# Designing a minibinder for a DUF1492 domain-containing protein

Target sequence: MQKNIERIESLEEMTAKEYLNQVRNLESKMKILKEEIDTLREMVVSTGAIQQGERVLSSGTQDKMAETICKINEKECEWNDLMREFALSRANVIINIQKLNNPEYEQILYKRYCQSKKWEEIALEMNISYRHVLRLHGYALKDIEPVLNVS

Starting binder sequence: MTEEEDKALALIDFAREYAKERPEMVGAGFNFMISLGFSYDDAKKVLSGDDGYDFEAIARRVVAAAQ

Predicted starting complex, target first:
């Protein structure tokens, strides 16, 4: 009985920080995938230019180019899915942050999780100390916890 | 505004920032807007870079269309 209760609470308890970090994690995945797509597109452009400037006899080169274009299309679909998930997750976070009705807490959480800023950058922008930022962040997490459980 | 309309407005604001930051990716931004249920005309307005449109009306329109 006690273990089942702890499991249920564990499944229902996602820390506010874990919830907010989902946005930053999705953004990171999108950036990596975009770099992969850009790399593959550069390969296609280079190969295509060579092939147009020459009478290339190799069907192996054309097969490889087609394979690469296919891979680009697959990755672009994946990127679009991540972009949708990221945008929706970020919108949900923004709506919940706004429910705090506390400008300092809202600024901290928005800058950290929606804009992916470092603590030092946040401190400079808000004109407060690094330690004060971390303190406000702790309070903001506590205040948003019940908001996240209700939504 | 309802919570759904506020969420739609947050998505519109994201798309507007996206279009300004990554103009070379505006086609992906358009597909994103269409996949969320925005009309062609409203997606064009959001991605145009013109801040003069009534974005709250666009948010209400997409939520109403989803019902």

All structures and binding effects described here are predicted by computer, not measured in a laboratory.

## Lysine in place of Leu36

With lysine in place of Leu36, on its second helix, the binder underperforms the starting design in silico. Leucine rests against the target's Arg84, whereas the lysine variant cannot be placed reliably on the target. A positive charge may be unwelcome beside that arginine. The starting design remains the template, the basis for the next mutation.

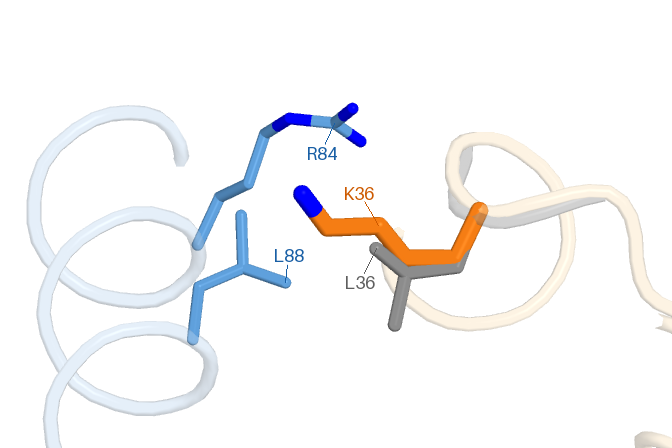
Lysine (orange) in place of Leu36 (gray), overlaid on the earlier design's pose, with the target's Arg84 and Leu88 in blue. Dashes in these pictures mark polar contacts in a single prediction; the discussion ignores those that don't recur across predictions.

## Arginine in place of Asp6

Arginine in place of Asp6, on the first helix, is predicted to make binding far tighter. Aspartate only grazes the target's Ile95, while arginine brushes Gln98 as well. The binder's Ser35 loses a backbone hydrogen bond to target Arg84. These contacts hardly explain so large a gain, though longer reach or reversed charge may contribute. This variant becomes the template.

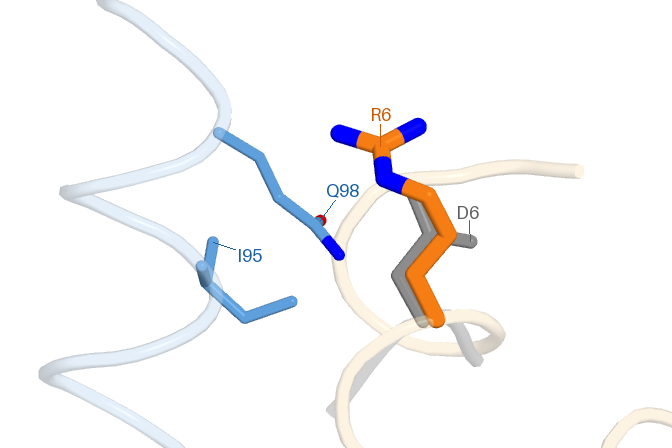
Arginine in place of Asp6, with target residues Ile95 and Gln98.

## Phenylalanine in place of Glu3

Phenylalanine in place of Glu3 is expected to give a far weaker binder. Early in the first helix, glutamate lies against the target's Ile95 and forms a salt bridge with Lys99. The variant has no dependable binding pose, so the cause is uncertain, but a bulky ring may fit poorly here.

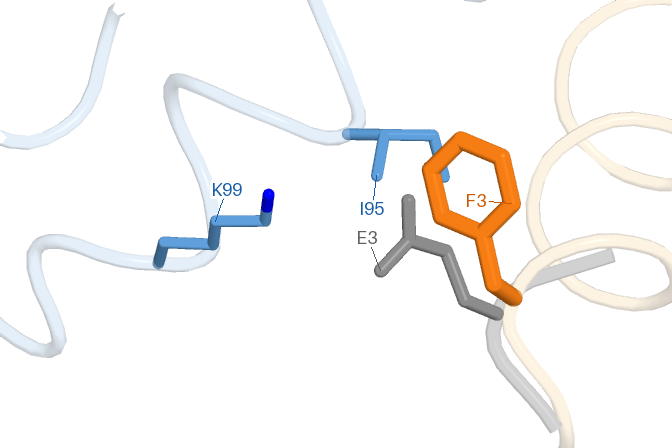
Phenylalanine in place of Glu3, with the target's Ile95 and Lys99.

## Glycine in place of Phe32

The variant with glycine in place of Phe32 underperforms by a wide margin in silico. From the second helix, phenylalanine covers the target's Met83, Arg84 and Ala87; glycine merely skims Asn80. Although the binder's Leu36 picks up contact with target Arg84, removing the ring probably leaves a hollow, and glycine may also loosen the helix.

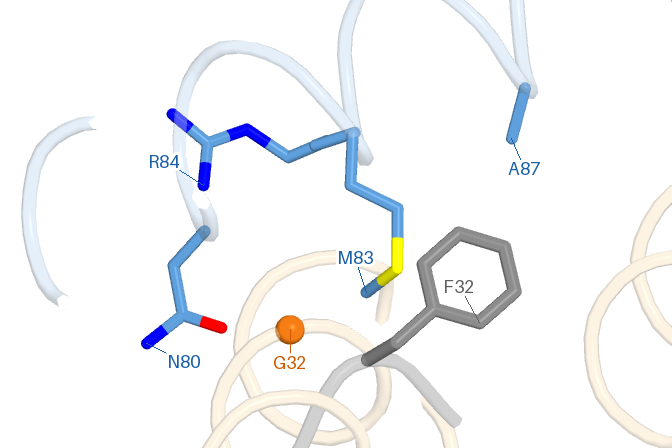
Glycine in place of Phe32, with target residues Asn80, Met83, Arg84 and Ala87.

## Isoleucine in place of Ala10

With isoleucine in place of Ala10, the design is predicted to bind more tightly. Alanine, on the first helix, reaches only the target's Ala91. Isoleucine keeps that contact and extends to Ile94 and Ile95, probably burying more of this hydrophobic patch. The mutation joins Arg6 in the template.

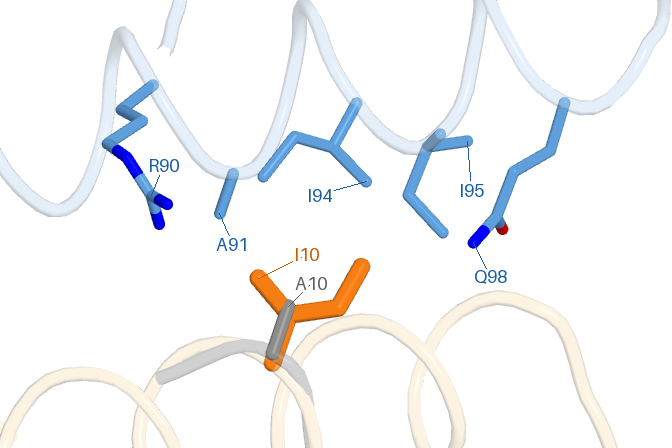
Isoleucine in place of Ala10, with the target's Arg90, Ala91, Ile94, Ile95 and Gln98.

## Arginine in place of Glu24

Arginine in place of Glu24 leaves predicted binding about the same. Neither side chain makes lasting contact with the target from this loop, which may be why reversing the charge matters so little. The template keeps glutamate.

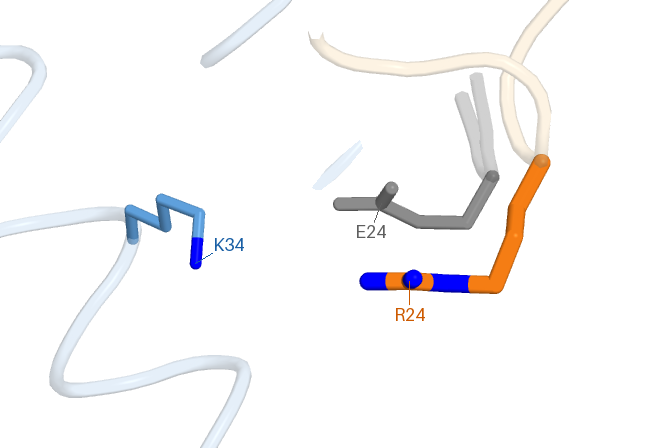
Arginine in place of Glu24, with the target's Lys34.

## Alanine in place of Arg22

A binder with alanine in place of Arg22 performs much like the template in silico. This loop arginine has no consistent partner on the target, and neither does alanine, so trimming it appears to cost nothing. The mutation is not carried forward.

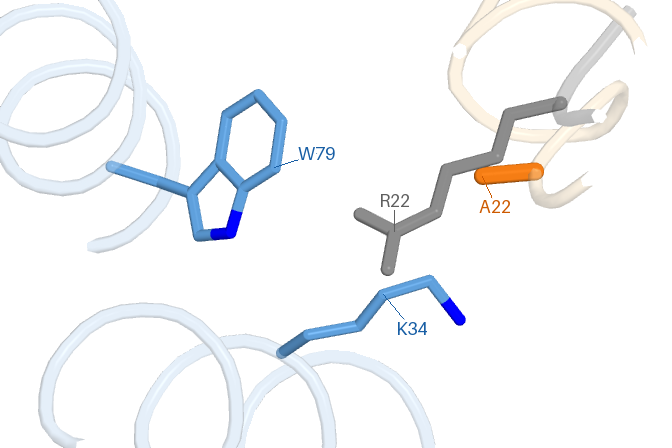
Alanine in place of Arg22, with target residues Lys34 and Trp79.

## Alanine in place of Ser35

Expected binding holds steady with alanine in place of Ser35. Serine, on the second helix, hydrogen-bonds to the target's Arg84, which alanine only brushes. The bond seems to add little, as is common where water can take over a polar contact. Serine stays.

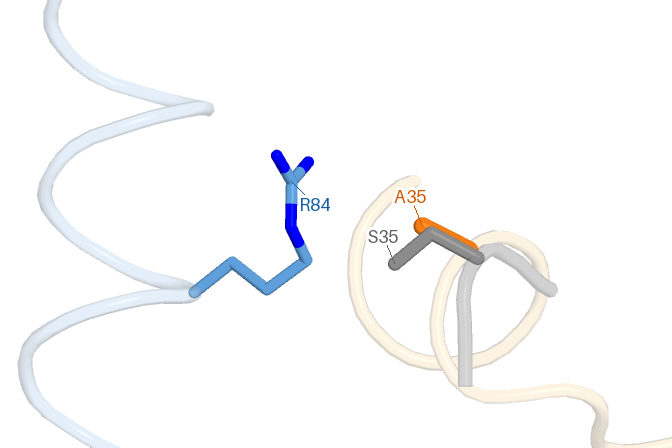
Alanine in place of Ser35, with the target's Arg84.

## Tryptophan in place of Phe14

The variant carrying tryptophan in place of Phe14 is predicted to bind more weakly. Both rings reach from the first helix to the target's Met83, Phe86 and Ala87. Elsewhere, however, binder Met25 loses contact with target Trp79, and binder Leu36 with target Leu88. The larger ring may shift how the binder sits, and the template keeps phenylalanine.

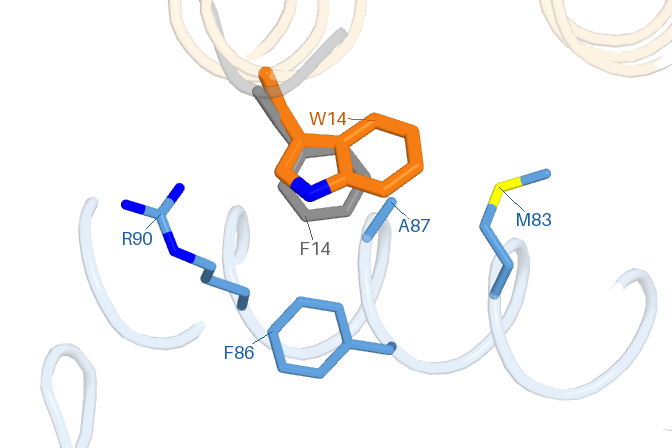
Tryptophan in place of Phe14, with target residues Met83, Phe86, Ala87 and Arg90.

## Valine in place of Glu3

Valine in place of Glu3 makes no clear difference in silico. The salt bridge to the target's Lys99 disappears and contact with Ile95 becomes faint, while the binder's Arg22 settles against target Lys34. Either the bridge contributes little or the new contact offsets its loss. The template is unchanged.

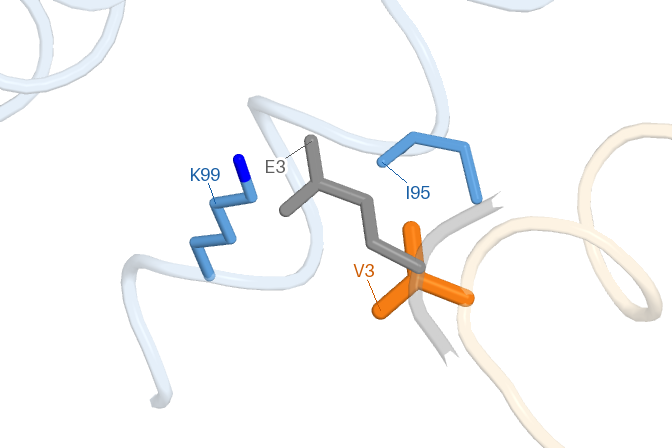
Valine in place of Glu3, with the target's Ile95 and Lys99.

## Tyrosine in place of Ser35

With tyrosine in place of Ser35, the binder is expected to be about as strong as before. Serine's hydrogen bond to the target's Arg84 goes, and the ring finds no stable partner. Binder Leu36 also parts from target Leu88. These losses carry no evident penalty, but the mutation is not adopted.

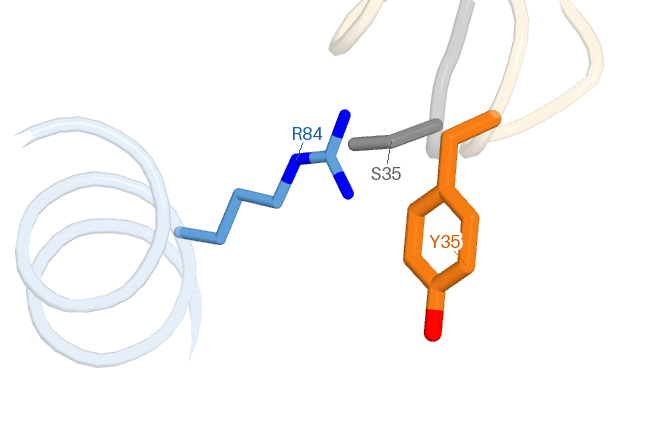
Tyrosine in place of Ser35, with target residue Arg84.

## Isoleucine in place of Leu36

Isoleucine in place of Leu36 roughly matches the template in silico. Each side chain leans on the target's Leu88, suggesting that a hydrophobic group of this size serves with either branching pattern. Leucine is retained.

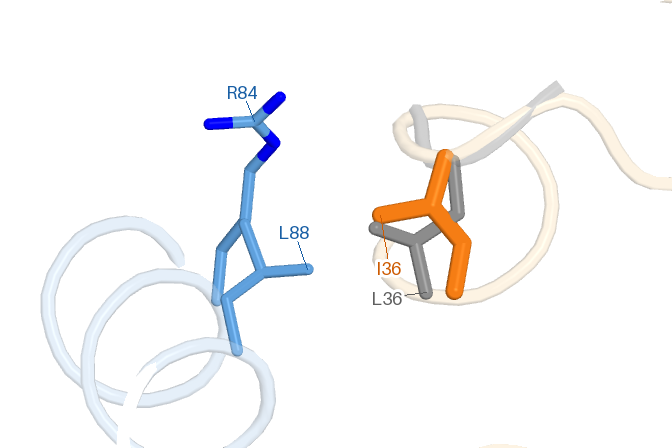
Isoleucine in place of Leu36, with the target's Arg84 and Leu88.

## Leucine in place of Phe32

Leucine in place of Phe32 is expected to make a stronger binder. It covers the same target residues as the ring: Met83, Arg84 and Ala87. The binder's Ala28 now meets target Trp79, and binder Ser35 trades its hydrogen bond to Arg84 for one involving the backbone. A smaller hydrophobic side chain may let the second helix settle closer while filling space that glycine leaves empty. Leu32 enters the template alongside Arg6 and Ile10.

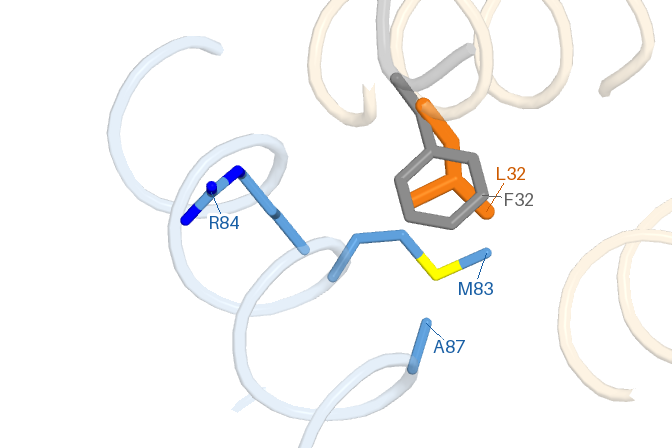
Leucine in place of Phe32, with target residues Met83, Arg84 and Ala87.

## Valine in place of Glu3, with Leu32 present

On this template, valine in place of Glu3 again leaves predicted affinity about level. It gives up the salt bridge to the target's Lys99 and scarcely reaches Ile95. No contact appears elsewhere this time, which suggests that the bridge is dispensable. Glutamate stays.

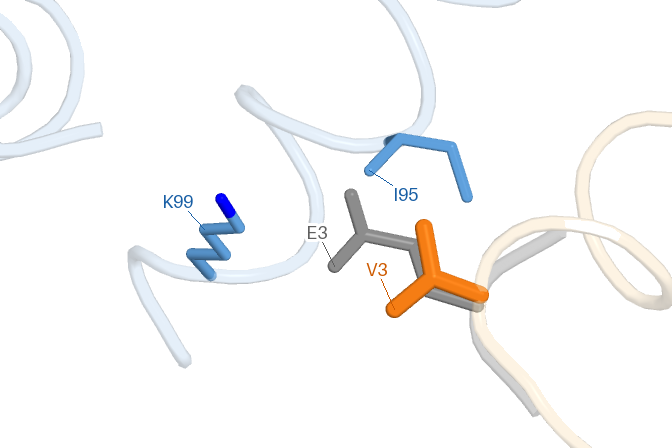
Valine in place of Glu3, shown with target residues Ile95 and Lys99.

## Glutamine in place of Glu3

A variant with glutamine in place of Glu3 is predicted to bind about equally well. Similar in shape but uncharged, glutamine preserves the packing against the target's Ile95 without the salt bridge to Lys99. The charge again looks optional, and the template stands.

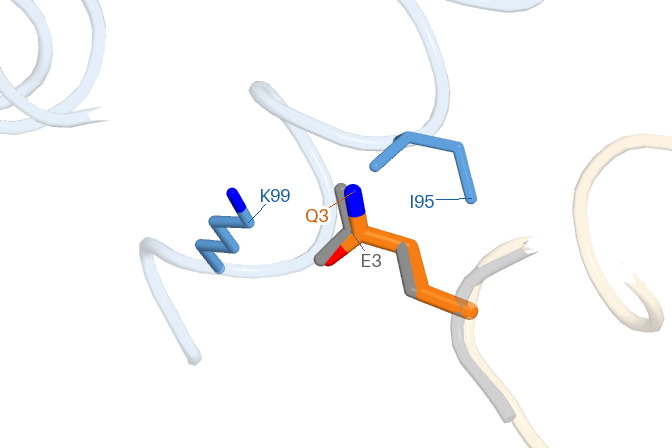
Glutamine in place of Glu3, with the target's Ile95 and Lys99.

## Valine in place of Leu11

Little changes in silico with valine in place of Leu11. Leucine, on the first helix, nestles against the target's Ala87, Leu88 and Ala91, while the shorter valine only skims Ala87 and Ala91. Binder Leu36 gains contact with target Arg84, which may compensate. The template keeps Leu11.

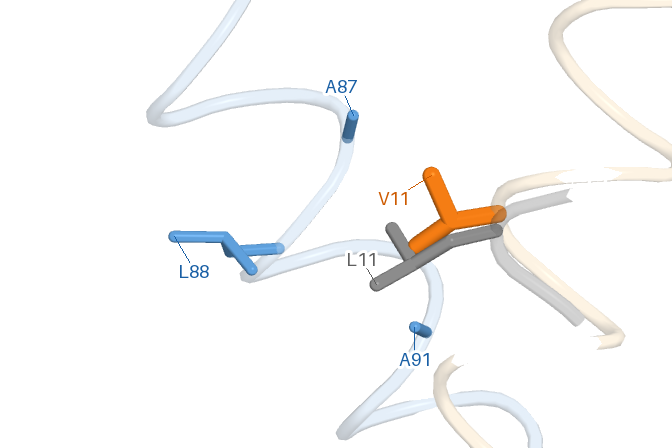
Valine in place of Leu11, with target residues Ala87, Leu88 and Ala91.

## Alanine in place of Leu36

Alanine in place of Leu36 underperforms the template in silico. Leucine's contact with the target's Leu88 vanishes with nothing to replace it, and binder Ser35 loses its backbone hydrogen bond to target Arg84. Together with the lysine and isoleucine variants, this suggests that position 36 needs both size and hydrophobic character.

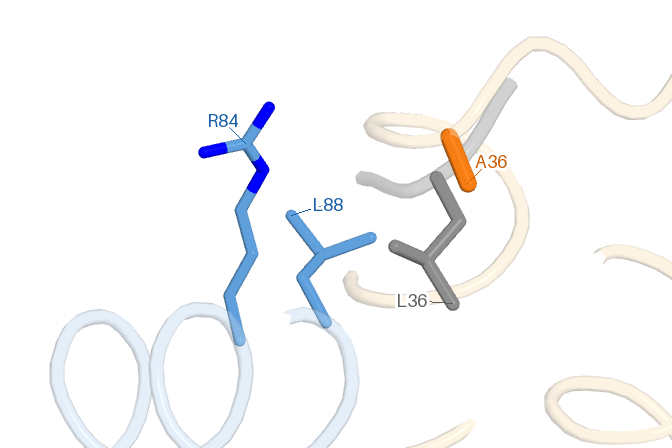
Alanine in place of Leu36, with the target's Arg84 and Leu88.

## The design with Arg6, Ile10 and Leu32

The best design of the series has arginine in place of Asp6, isoleucine in place of Ala10 and leucine in place of Phe32. It is predicted to bind far more tightly than the starting design, and its interface is modelled with confidence.

Final binder sequence: MTEEERKALILIDFAREYAKERPEMVGAGFNLMISLGFSYDDAKKVLSGDDGYDFEAIARRVVAAAQ

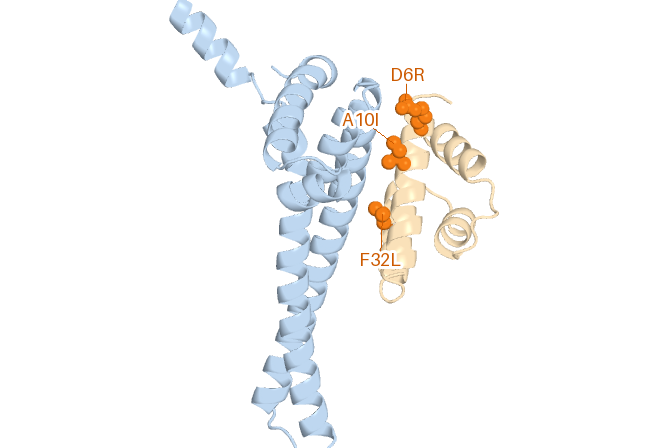
The final complex, with the target pale blue, the binder pale orange and the changed side chains Arg6, Ile10 and Leu32 as orange spheres.

## What this target wants from a binder

The predictions favor well-sized hydrophobic side chains along the target's helical surface from Trp79 to Ile95. On the binder's first helix, isoleucine is preferred to alanine at position 10, facing target Ala91, Ile94 and Ile95. Phenylalanine is preferred to tryptophan at 14, while 11 accepts leucine or valine. On the second helix, leucine does best at 32, over target Met83, Arg84 and Ala87, and either leucine or isoleucine suits 36, beside target Leu88. The binder's Lys7, Tyr18, Met25 and Ala28 also touch the target, but their preferences are untested.

Near target Ile95 and Gln98, the predictions strongly favor arginine over aspartate at binder position 6, where it hydrogen-bonds to Gln98 in the final model. The binder's Glu3 salt bridge and Ser35 hydroxyl appear optional, and loop positions 22 and 24 tolerate the mutations tried. The choices to avoid, all predicted to weaken binding, are phenylalanine at 3, tryptophan at 14, glycine at 32, and lysine or alanine at 36.